Q: The target is a DUF4180 domain-containing protein from Actinomycetes, possibly just one domain of it, and the binder is a nanobody.

Target sequence: MADVLEERAGVPVLVCDPAGPPVATTEQALDLIGGAAWGGAQVVALPAERLDPSFFALGTRFAGDVMQKFVNYRLRLVVVGDISAHLAASGALRALVAESNRHEHIWFVPDLAALDARLAA

Starting nanobody: QVKLQESGGGLVQPGESLTLSCAVSVRLSNSLTAGWYRQAPGKQREMVASISSRGTTTYLDSVKGRFTVSRDNTKNTVKLQMNSLKPEDTAIYYCNAYEKVPYDYDEYWGQGTQVTVSS

The two are predicted to dock like this:
């Protein structure tokens, strides 16, 4: 399976395959960003299971590093999937997710249908 | 570097009370949210109580009305008053604090204090 560039609600979205390579380092995040940018994506829809658990452990600063790279390369990141176990374990993560979802650059959504609804709004 | 140290845990009978205290190594500022989590053996760590920098509190449903979180910014302490304790409250209780940084949050954890409510 492969990451697929799709138009969703008029927006070019790179829909990442849940079975694709992990994103556990800044280098891996930059590889994804580079491919998305080269392909003409404006949004990367990344399944939560592709992100290393350190992304959700905010003491590691990995989430901040990844998000900063997306901002710097002018790509929107949407983390897609059920992260309820992570949210239950960390107030900092709940705060990050709530803050991110109030803005336009980084979103956390439960599924692609929720992404589509939000892009159409 | 923020350091958190819990105290006040112990063994109690059902219906009794305990007060947990968390000493914070820095001034509890307008930017820190603090709280208490617990983890029972074989279970996932869960939020018990949270108190924002402005004093807004949030509680796990099963502890509402029994537990009260408070903060004293002048003494740099966070407290959890636990009343009407039940055997299901048995867990290691962790103090937590976090604050916003660019694109992330800094998050800090204590080492935990054991609370055991005998059956």
């Amino acid at each position: 399976m492969a990451d697929v560039l799709e138009e969703r609600a008029g927006v070019p979205v790179l829909v990442c395959d849940p079975a694709g390579p992990p994103v556990a380092t800044t280098e891996q995040a930059l590889d994804l960003i580079g491919g998305a940018a080269w392909g003409g994506a404006q949004v990367v829809a990344l399944p939560a299971e592709r992100l290393d658990p350190s992304f959700f452990a905010l003491g590691t600063r990995f989430a901040g590093d990844v998000m900063q790279k997306f901002v710097n390369y002018r790509l929107r990141l949407v983390v897609v999937g059920d992260i309820s176990a992570h949210l239950a374990a960390s107030g900092a993560l709940r705060a990050l997710v709530a803050e991110s979802n109030r803005h336009e650059h980084i979103w956390f959504v439960p599924d692609l249908a929720a992404l589509d609804a939000r892009l159409a709004a | 570097q923020v350091k958190l140290q819990e105290s006040g845990g112990g063994l109690v009978q059902p219906g009794e009370s305990l007060t947990l205290s968390c000493a914070v190594s820095v001034r509890l500022s307008n930017s820190l949210t603090a709280g208490w989590y617990r983890q029972a053996p074989g279970k996932q760590r869960e939020m018990v109580a949270s108190i924002s920098s402005r004093g807004t509190t949030t509680y796990l449903d099963s502890v509402k009305g029994r537990f009260t979180v408070s903060r004293d910014n002048t003494k740099n302490t966070v407290k959890l008053q636990m009343n009407s304790l039940k055997p299901e409250d048995t867990a290691i209780y962790y103090c937590n604090a976090y604050e916003k940084v660019p694109y992330d949050y800094d998050e800090y954890w204590g080492q935990g204090t054991q609370v055991t409510v005998s059956s």

Where does the nanobody sit?

A: On a mostly helical site, which it meets with CDR3 and part of its framework. Numbering runs sequentially along each chain, without an antibody scheme. The target offers small residues such as Gly91, Ala92 and Ala95, hydrophobic Leu58 and Leu96, and charged Arg61, Arg94 and Glu99. All structures and outcomes here are computed, and none has been measured.

Q: What happens with histidine in place of Tyr105 and valine in place of Glu107?

A: In CDR3, Tyr105 rests against the target's Ala95 and Leu96, while Glu107 hydrogen-bonds to its Ser90 and touches Ala92. Predicted affinity decreases sharply. No reliable complex emerges, perhaps because a large ring and a polar contact disappear together.

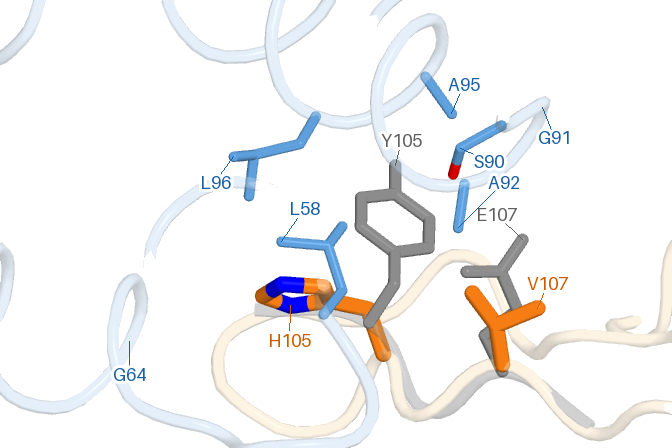
Histidine in place of Tyr105 and valine in place of Glu107, with old side chains gray, new ones orange, and target residues including Ser90 and Leu96 blue. These views use one predicted model apiece and draw its polar contacts as dashes; the text follows the consensus of the predictions, so the two can differ.

Q: And glutamate in place of Asp106, with arginine in place of Glu107?

A: Asp106 forms a salt bridge with target Arg61, and Glu107 reaches target Ser90. This mutant is expected to be a much weaker binder. Its placement is uncertain, but an added positive charge may suit the neighborhood of Arg61 poorly.

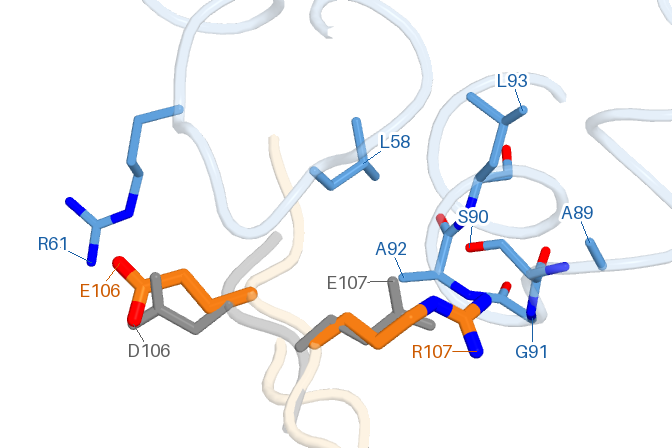
Glutamate in place of Asp106 and arginine in place of Glu107, near target Arg61 and Ser90.

Q: What about glutamate in place of Asp104 and phenylalanine in place of Tyr105?

A: Asp104 touches the target's Arg61 and hydrogen-bonds to its Gly64 backbone, while Tyr105 covers its Ala95 and Leu96. The pair is predicted to be very damaging, leaving no dependable structure. Both changes are conservative, so the acid's length, the tyrosine hydroxyl or both may matter.

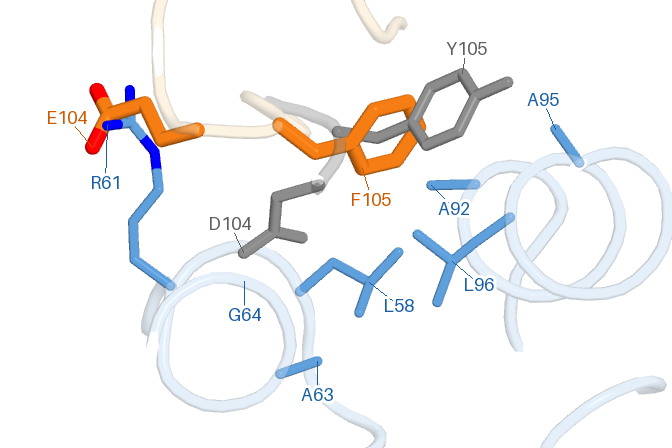
Glutamate in place of Asp104 and phenylalanine in place of Tyr105, by target Arg61, Gly64 and Leu96.

Q: How about isoleucine in place of Lys100 and arginine in place of Tyr103?

A: Lys100 makes a salt bridge with the target's Glu99, and Tyr103 leans on its Gln68. Predicted affinity decreases steeply. The new contacts are unclear, though isoleucine cannot keep the salt bridge, which plausibly contributes.

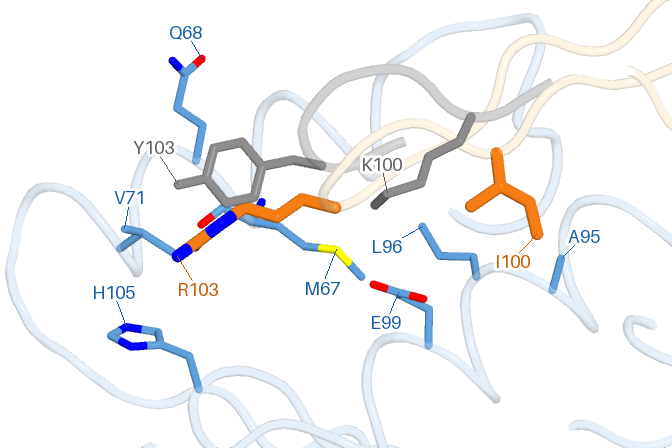
Isoleucine in place of Lys100 and arginine in place of Tyr103, with target Gln68 and Glu99.

Q: What comes of histidine in place of Tyr98 and asparagine in place of Asp104?

A: Tyr98 lies across target Gly91, Ala92 and Ala95, and Asp104 sits by target Arg61 and Gly64. The mutant is expected to be a weaker binder and cannot be placed with confidence. A smaller ring, or the loss of charge near Arg61, could be responsible.

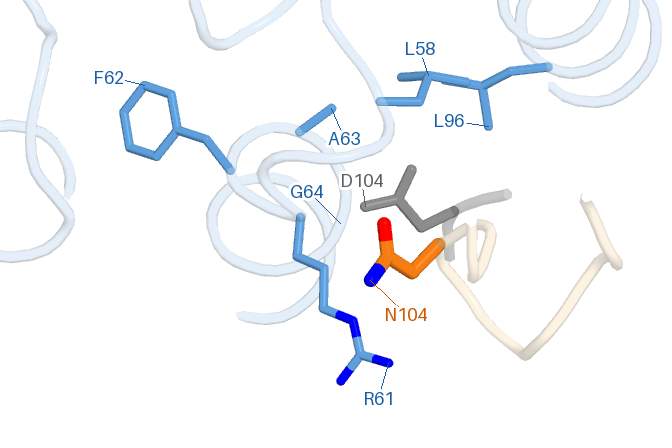
Asparagine in place of Asp104, beside target Arg61 and Gly64.

Q: Suppose the mutant has isoleucine in place of Tyr103 and leucine in place of Tyr105?

A: The first tyrosine touches target Gln68, the second target Ala95 and Leu96. Replacing both is predicted to be severely damaging. No clear binding mode remains, suggesting that hydrophobicity alone cannot stand in for at least one of these rings.

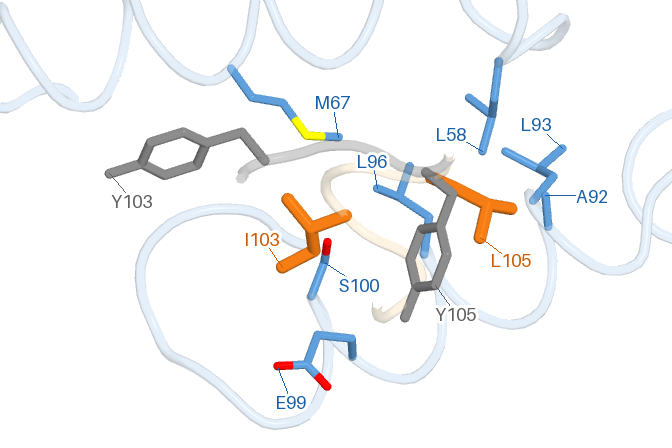
Isoleucine in place of Tyr103 and leucine in place of Tyr105, near target Met67 and Leu96.

Q: What of arginine in place of Tyr98, asparagine in place of both Tyr103 and Asp104, and glutamate in place of Asp106?

A: Tyr98 covers the patch around target Ala92, Tyr103 meets target Gln68, and both aspartates contact target Arg61. Predicted affinity decreases greatly. With so many changes and no trustworthy structure, no single cause stands out.

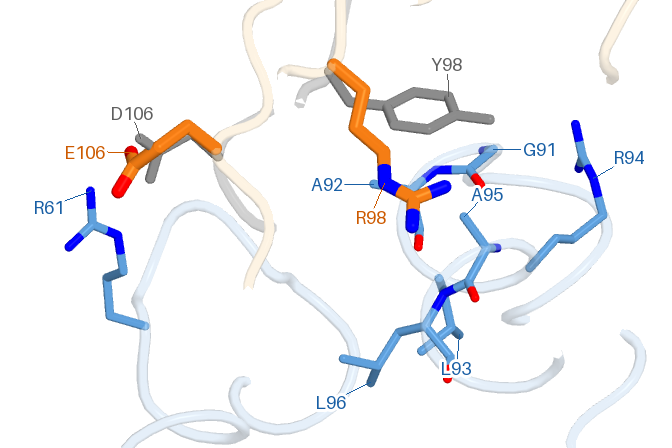
Arginine in place of Tyr98 and glutamate in place of Asp106, with target Arg61, Ala92 and Arg94.

Q: And serine in place of Thr56, with histidine in place of Asp104?

A: Thr56, in CDR2, has no consistent contact, while Asp104 hydrogen-bonds to the target's Gly64 backbone. Predicted affinity increases, and this becomes the working design. His104 hydrogen-bonds instead to the backbone of target Leu58 and nestles against Leu58, Arg61 and Gly64. Its ring may fill that spot better, although a contribution from Ser56 cannot be excluded.

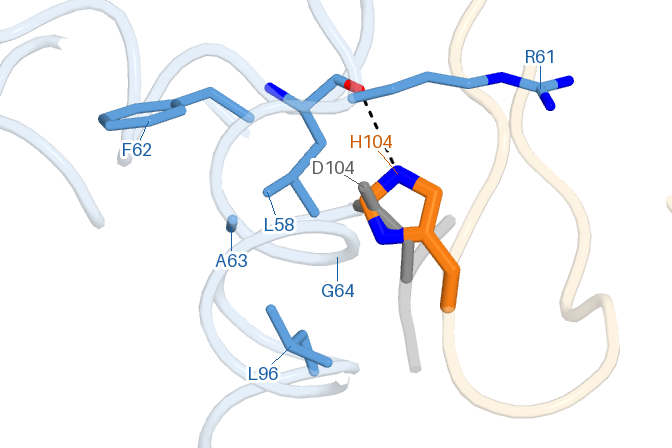
Histidine in place of Asp104, among target Leu58, Arg61 and Gly64.

Q: What about tyrosine in place of Leu32, glutamate in place of Pro102, and aspartate in place of both His104 and Glu107?

A: Leu32 in CDR1 and Pro102 in CDR3 make no lasting contact. His104 has the contacts just described, and Glu107 meets target Ser90 and Ala92. The mutant is expected to be a stronger binder, so all four mutations carry forward, along with Ser56.

The restored Asp104 only grazes the target, but Asp107 lies against target Leu58 and Ala92. Tyr105 loses a hydrogen bond to target Glu99, while gaining contact with Leu58 and a hydrogen bond from its own backbone to target Arg61. The loop may settle better around Leu58, though no one mutation can take the credit.

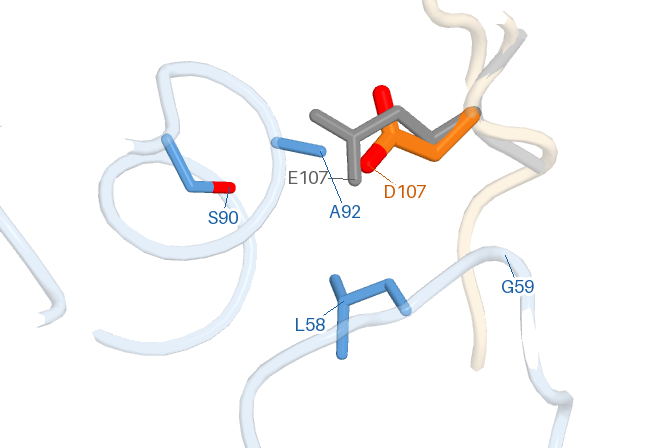
Aspartate in place of Glu107, beside target Leu58, Ser90 and Ala92.

Q: How does leucine in place of Tyr98 fare with asparagine in place of Asp104?

A: Tyr98 spans target Gly91, Ala92 and Ala95, while Asp104 brushes target Leu58, Arg61 and Gly64. The combination is predicted to be highly damaging. Its geometry is unresolved, but leucine may cover those small residues less well than a flat ring.

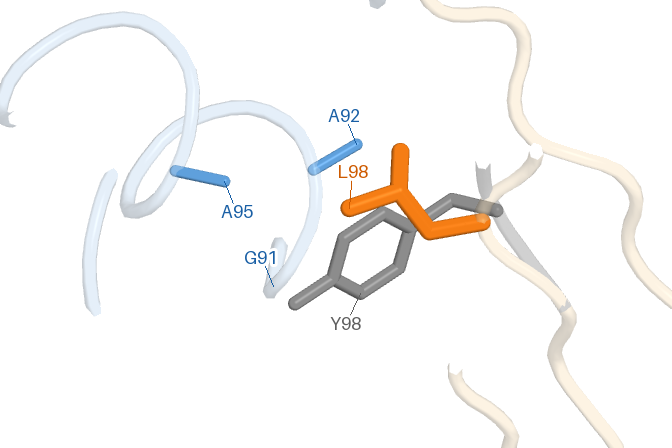
Leucine in place of Tyr98, over target Gly91, Ala92 and Ala95.

Q: And phenylalanine in place of Ser29, with arginine in place of the nanobody's own Glu99?

A: Neither Ser29 in CDR1 nor Glu99 in CDR3 consistently touches the target. The pair is predicted to be advantageous and joins the working design. The new side chains make no regular contact either, so contacts do not explain the gain.

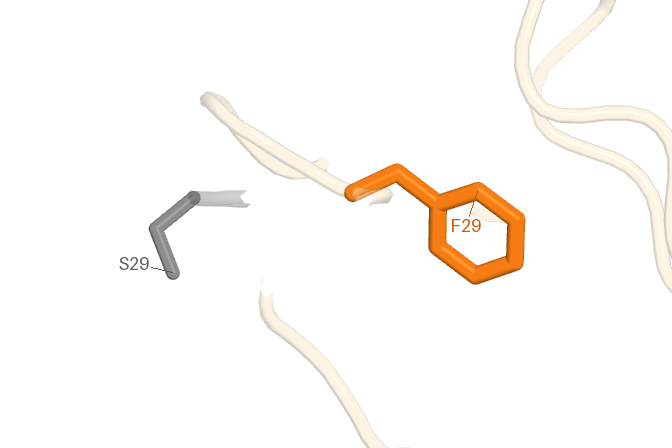
Phenylalanine in place of Ser29, with no target residue close enough to show.

Q: What follows from phenylalanine in place of Tyr98 and serine in place of Asp107?

A: In the working design, Tyr98 both covers its patch and hydrogen-bonds to the target's Gly91 backbone. Asp107 touches target Leu58 and Ala92. Predicted affinity decreases sharply, with no well-defined complex. The missing tyrosine hydroxyl or the missing acid could account for that.

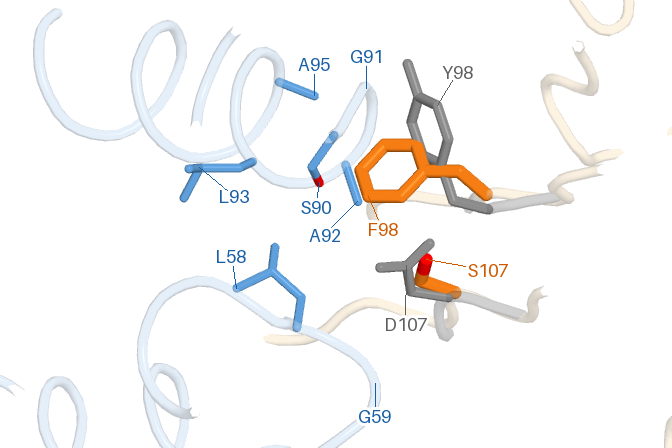
Phenylalanine in place of Tyr98 and serine in place of Asp107, near target Leu58, Gly91 and Ala92.

Q: What if phenylalanine in place of Tyr98 comes with lysine in place of Tyr105?

A: Tyr98 bonds to target Gly91, and Tyr105 contacts target Leu58, Arg61, Ala95 and Leu96. A far weaker binder is expected. Its contacts cannot be assigned, but lysine seems a poor match for two leucines and an arginine.

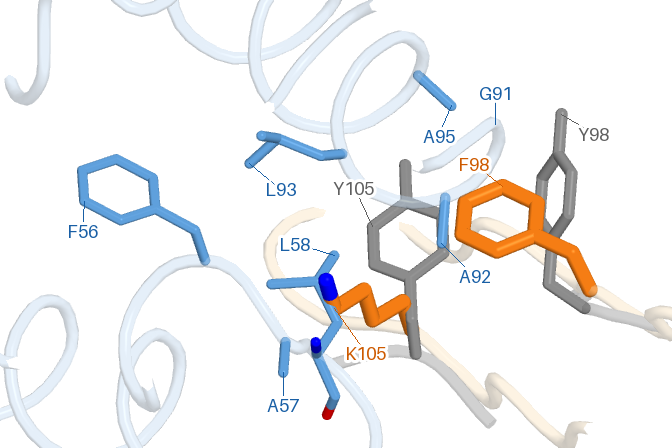
Phenylalanine in place of Tyr98 and lysine in place of Tyr105, with target Leu58, Gly91 and Ala95.

Q: And phenylalanine in place of Tyr98, methionine in place of Tyr103, glutamate in place of Tyr105 and tyrosine in place of Asp107?

A: Tyr103 only skims target Gly64 and Gln68, while the other three cover the surface around target Leu58, Ala92 and Ala95. This set is predicted to be very damaging and yields no convincing arrangement. A charge facing the leucines is one of several possible causes.

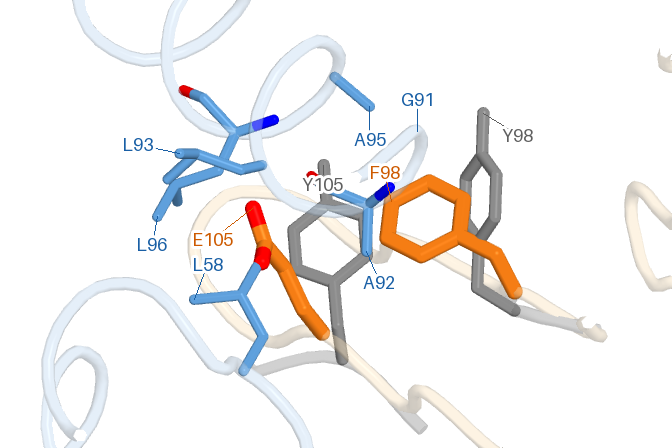
Phenylalanine in place of Tyr98 and glutamate in place of Tyr105, by target Leu58, Ala92 and Leu96.

Q: How about glutamate in place of Tyr98 and glutamine in place of Asp104?

A: Tyr98 sits over target Gly91, Ala92 and Ala95, and Asp104 now forms a salt bridge with target Arg61. There is a large decrease in predicted affinity. The nanobody finds no settled position, possibly because it loses both a ring and a charge pair.

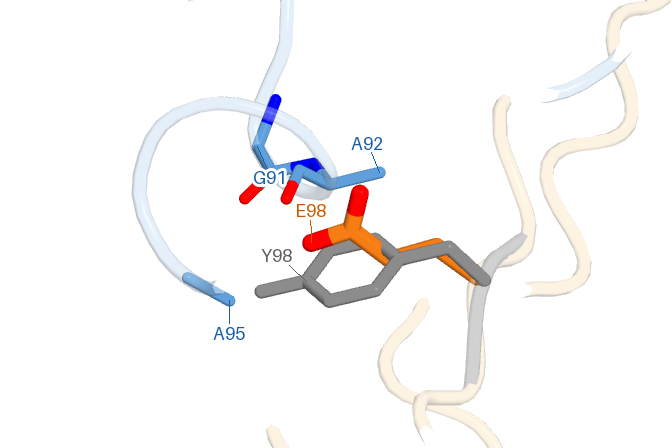
Glutamate in place of Tyr98, facing target Gly91, Ala92 and Ala95.

Q: What happens with glutamate in place of Lys100 and histidine in place of Tyr105?

A: Lys100 pairs with target Glu99, and Tyr105 lies against target Leu58, Ala95 and Leu96. The mutant is expected to be a much weaker binder. Glu100 has no stable contact, and His105 scarcely reaches target Leu58 and Ala92.

The nanobody shifts: Tyr103 moves onto target Ala95, Leu96 and Glu99, framework Tyr37 lets go of target Ala89 and Gly91, and framework Arg45 loses its bond to Ala89. Charge repulsion and the smaller ring may together displace it.

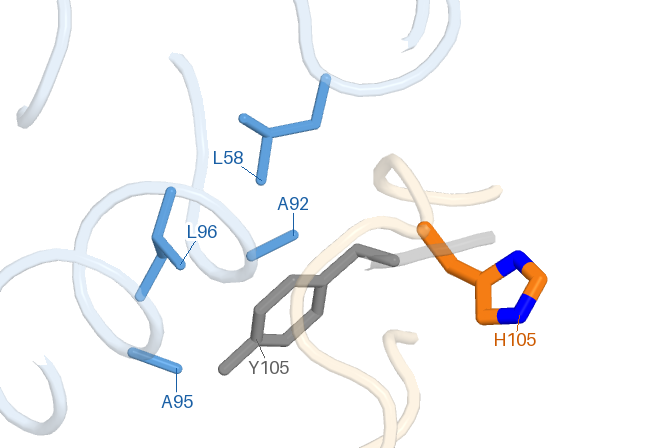
Histidine in place of Tyr105, with target Leu58, Ala92, Ala95 and Leu96.

Q: And leucine in place of Tyr32, with glutamate in place of Asp107?

A: Both restore starting residues. Tyr32 has no persistent contact, while Asp107 rests on target Leu58 and Ala92. The reversal is predicted to be strongly damaging, and the complex becomes uncertain. The longer acid may no longer fit, or Tyr32 may help indirectly.

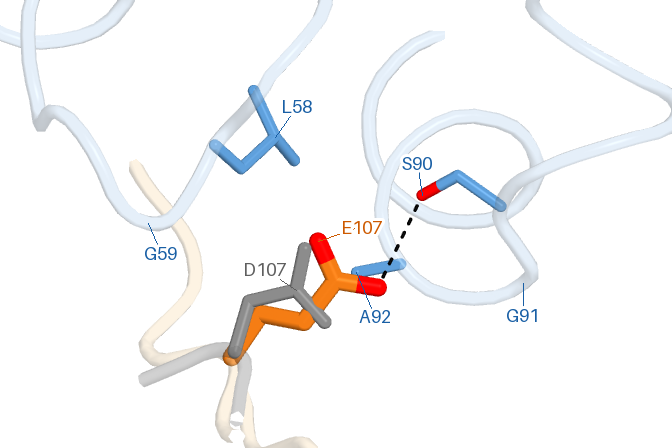
Glutamate in place of Asp107, near target Leu58, Ser90 and Ala92.

Q: What about serine in place of Tyr98 and isoleucine in place of Asp107?

A: Tyr98 holds target Gly91, Ala92 and Ala95, and Asp107 meets target Leu58 and Ala92. Predicted affinity decreases greatly. The nanobody docks differently, with Ser98 hydrogen-bonding to the target's Ala117 backbone and Ile107 against its Arg118. That suggests the original site depends on one or both replaced residues.

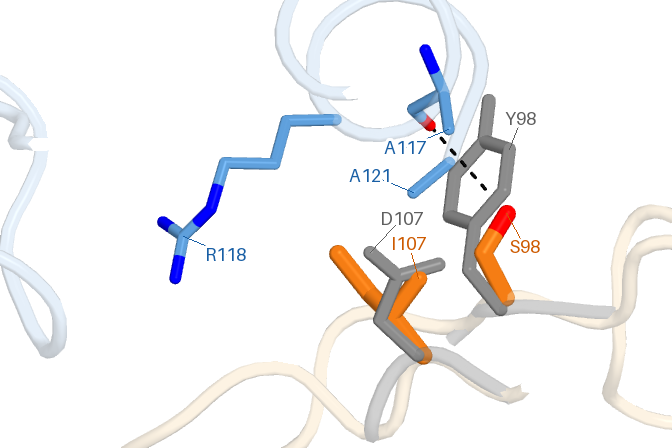
Serine in place of Tyr98 and isoleucine in place of Asp107, with target Ala117, Arg118 and Ala121.

Q: Which design comes out best?

A: The working design with Phe29, Tyr32, Ser56, Arg99, Glu102 and Asp107. It is expected to be a much stronger binder than the start, and its interface is modelled with confidence.

Its sequence: QVKLQESGGGLVQPGESLTLSCAVSVRLFNSYTAGWYRQAPGKQREMVASISSRGSTTYLDSVKGRFTVSRDNTKNTVKLQMNSLKPEDTAIYYCNAYRKVEYDYDDYWGQGTQVTVSS

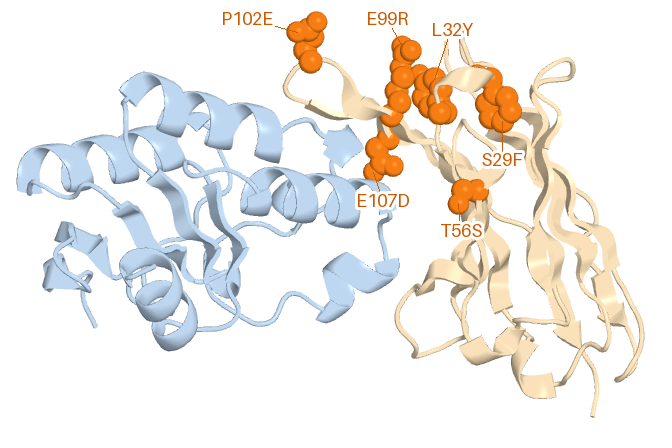
The whole final complex, with the target pale blue, the nanobody pale orange and side chains that differ from the start as orange spheres.

Q: So what does this target want from a binder?

A: The predictions favor two tyrosines on its nonpolar surface: Tyr98 over target Gly91, Ala92 and Ala95, and Tyr105 against target Leu58, Ala95 and Leu96. They also favor matched charges, with Lys100 facing target Glu99, and Asp104 and Asp106 facing target Arg61, although histidine at 104 also appears in an improved mutant. A short aspartate at 107 fits beside target Leu58 and Ala92. Framework Tyr37, Arg45 and Met47 add hydrogen bonds to the target backbone at Gly91, Ala89 and Ala88, respectively, with Tyr37 also bonding to target Arg94.

The predictions argue against replacing either CDR3 tyrosine at 98 or 105, even with phenylalanine, removing the positive charge at 100, or putting a bulky residue at 107. Those changes all come alongside other mutations, so each individual preference remains an inference.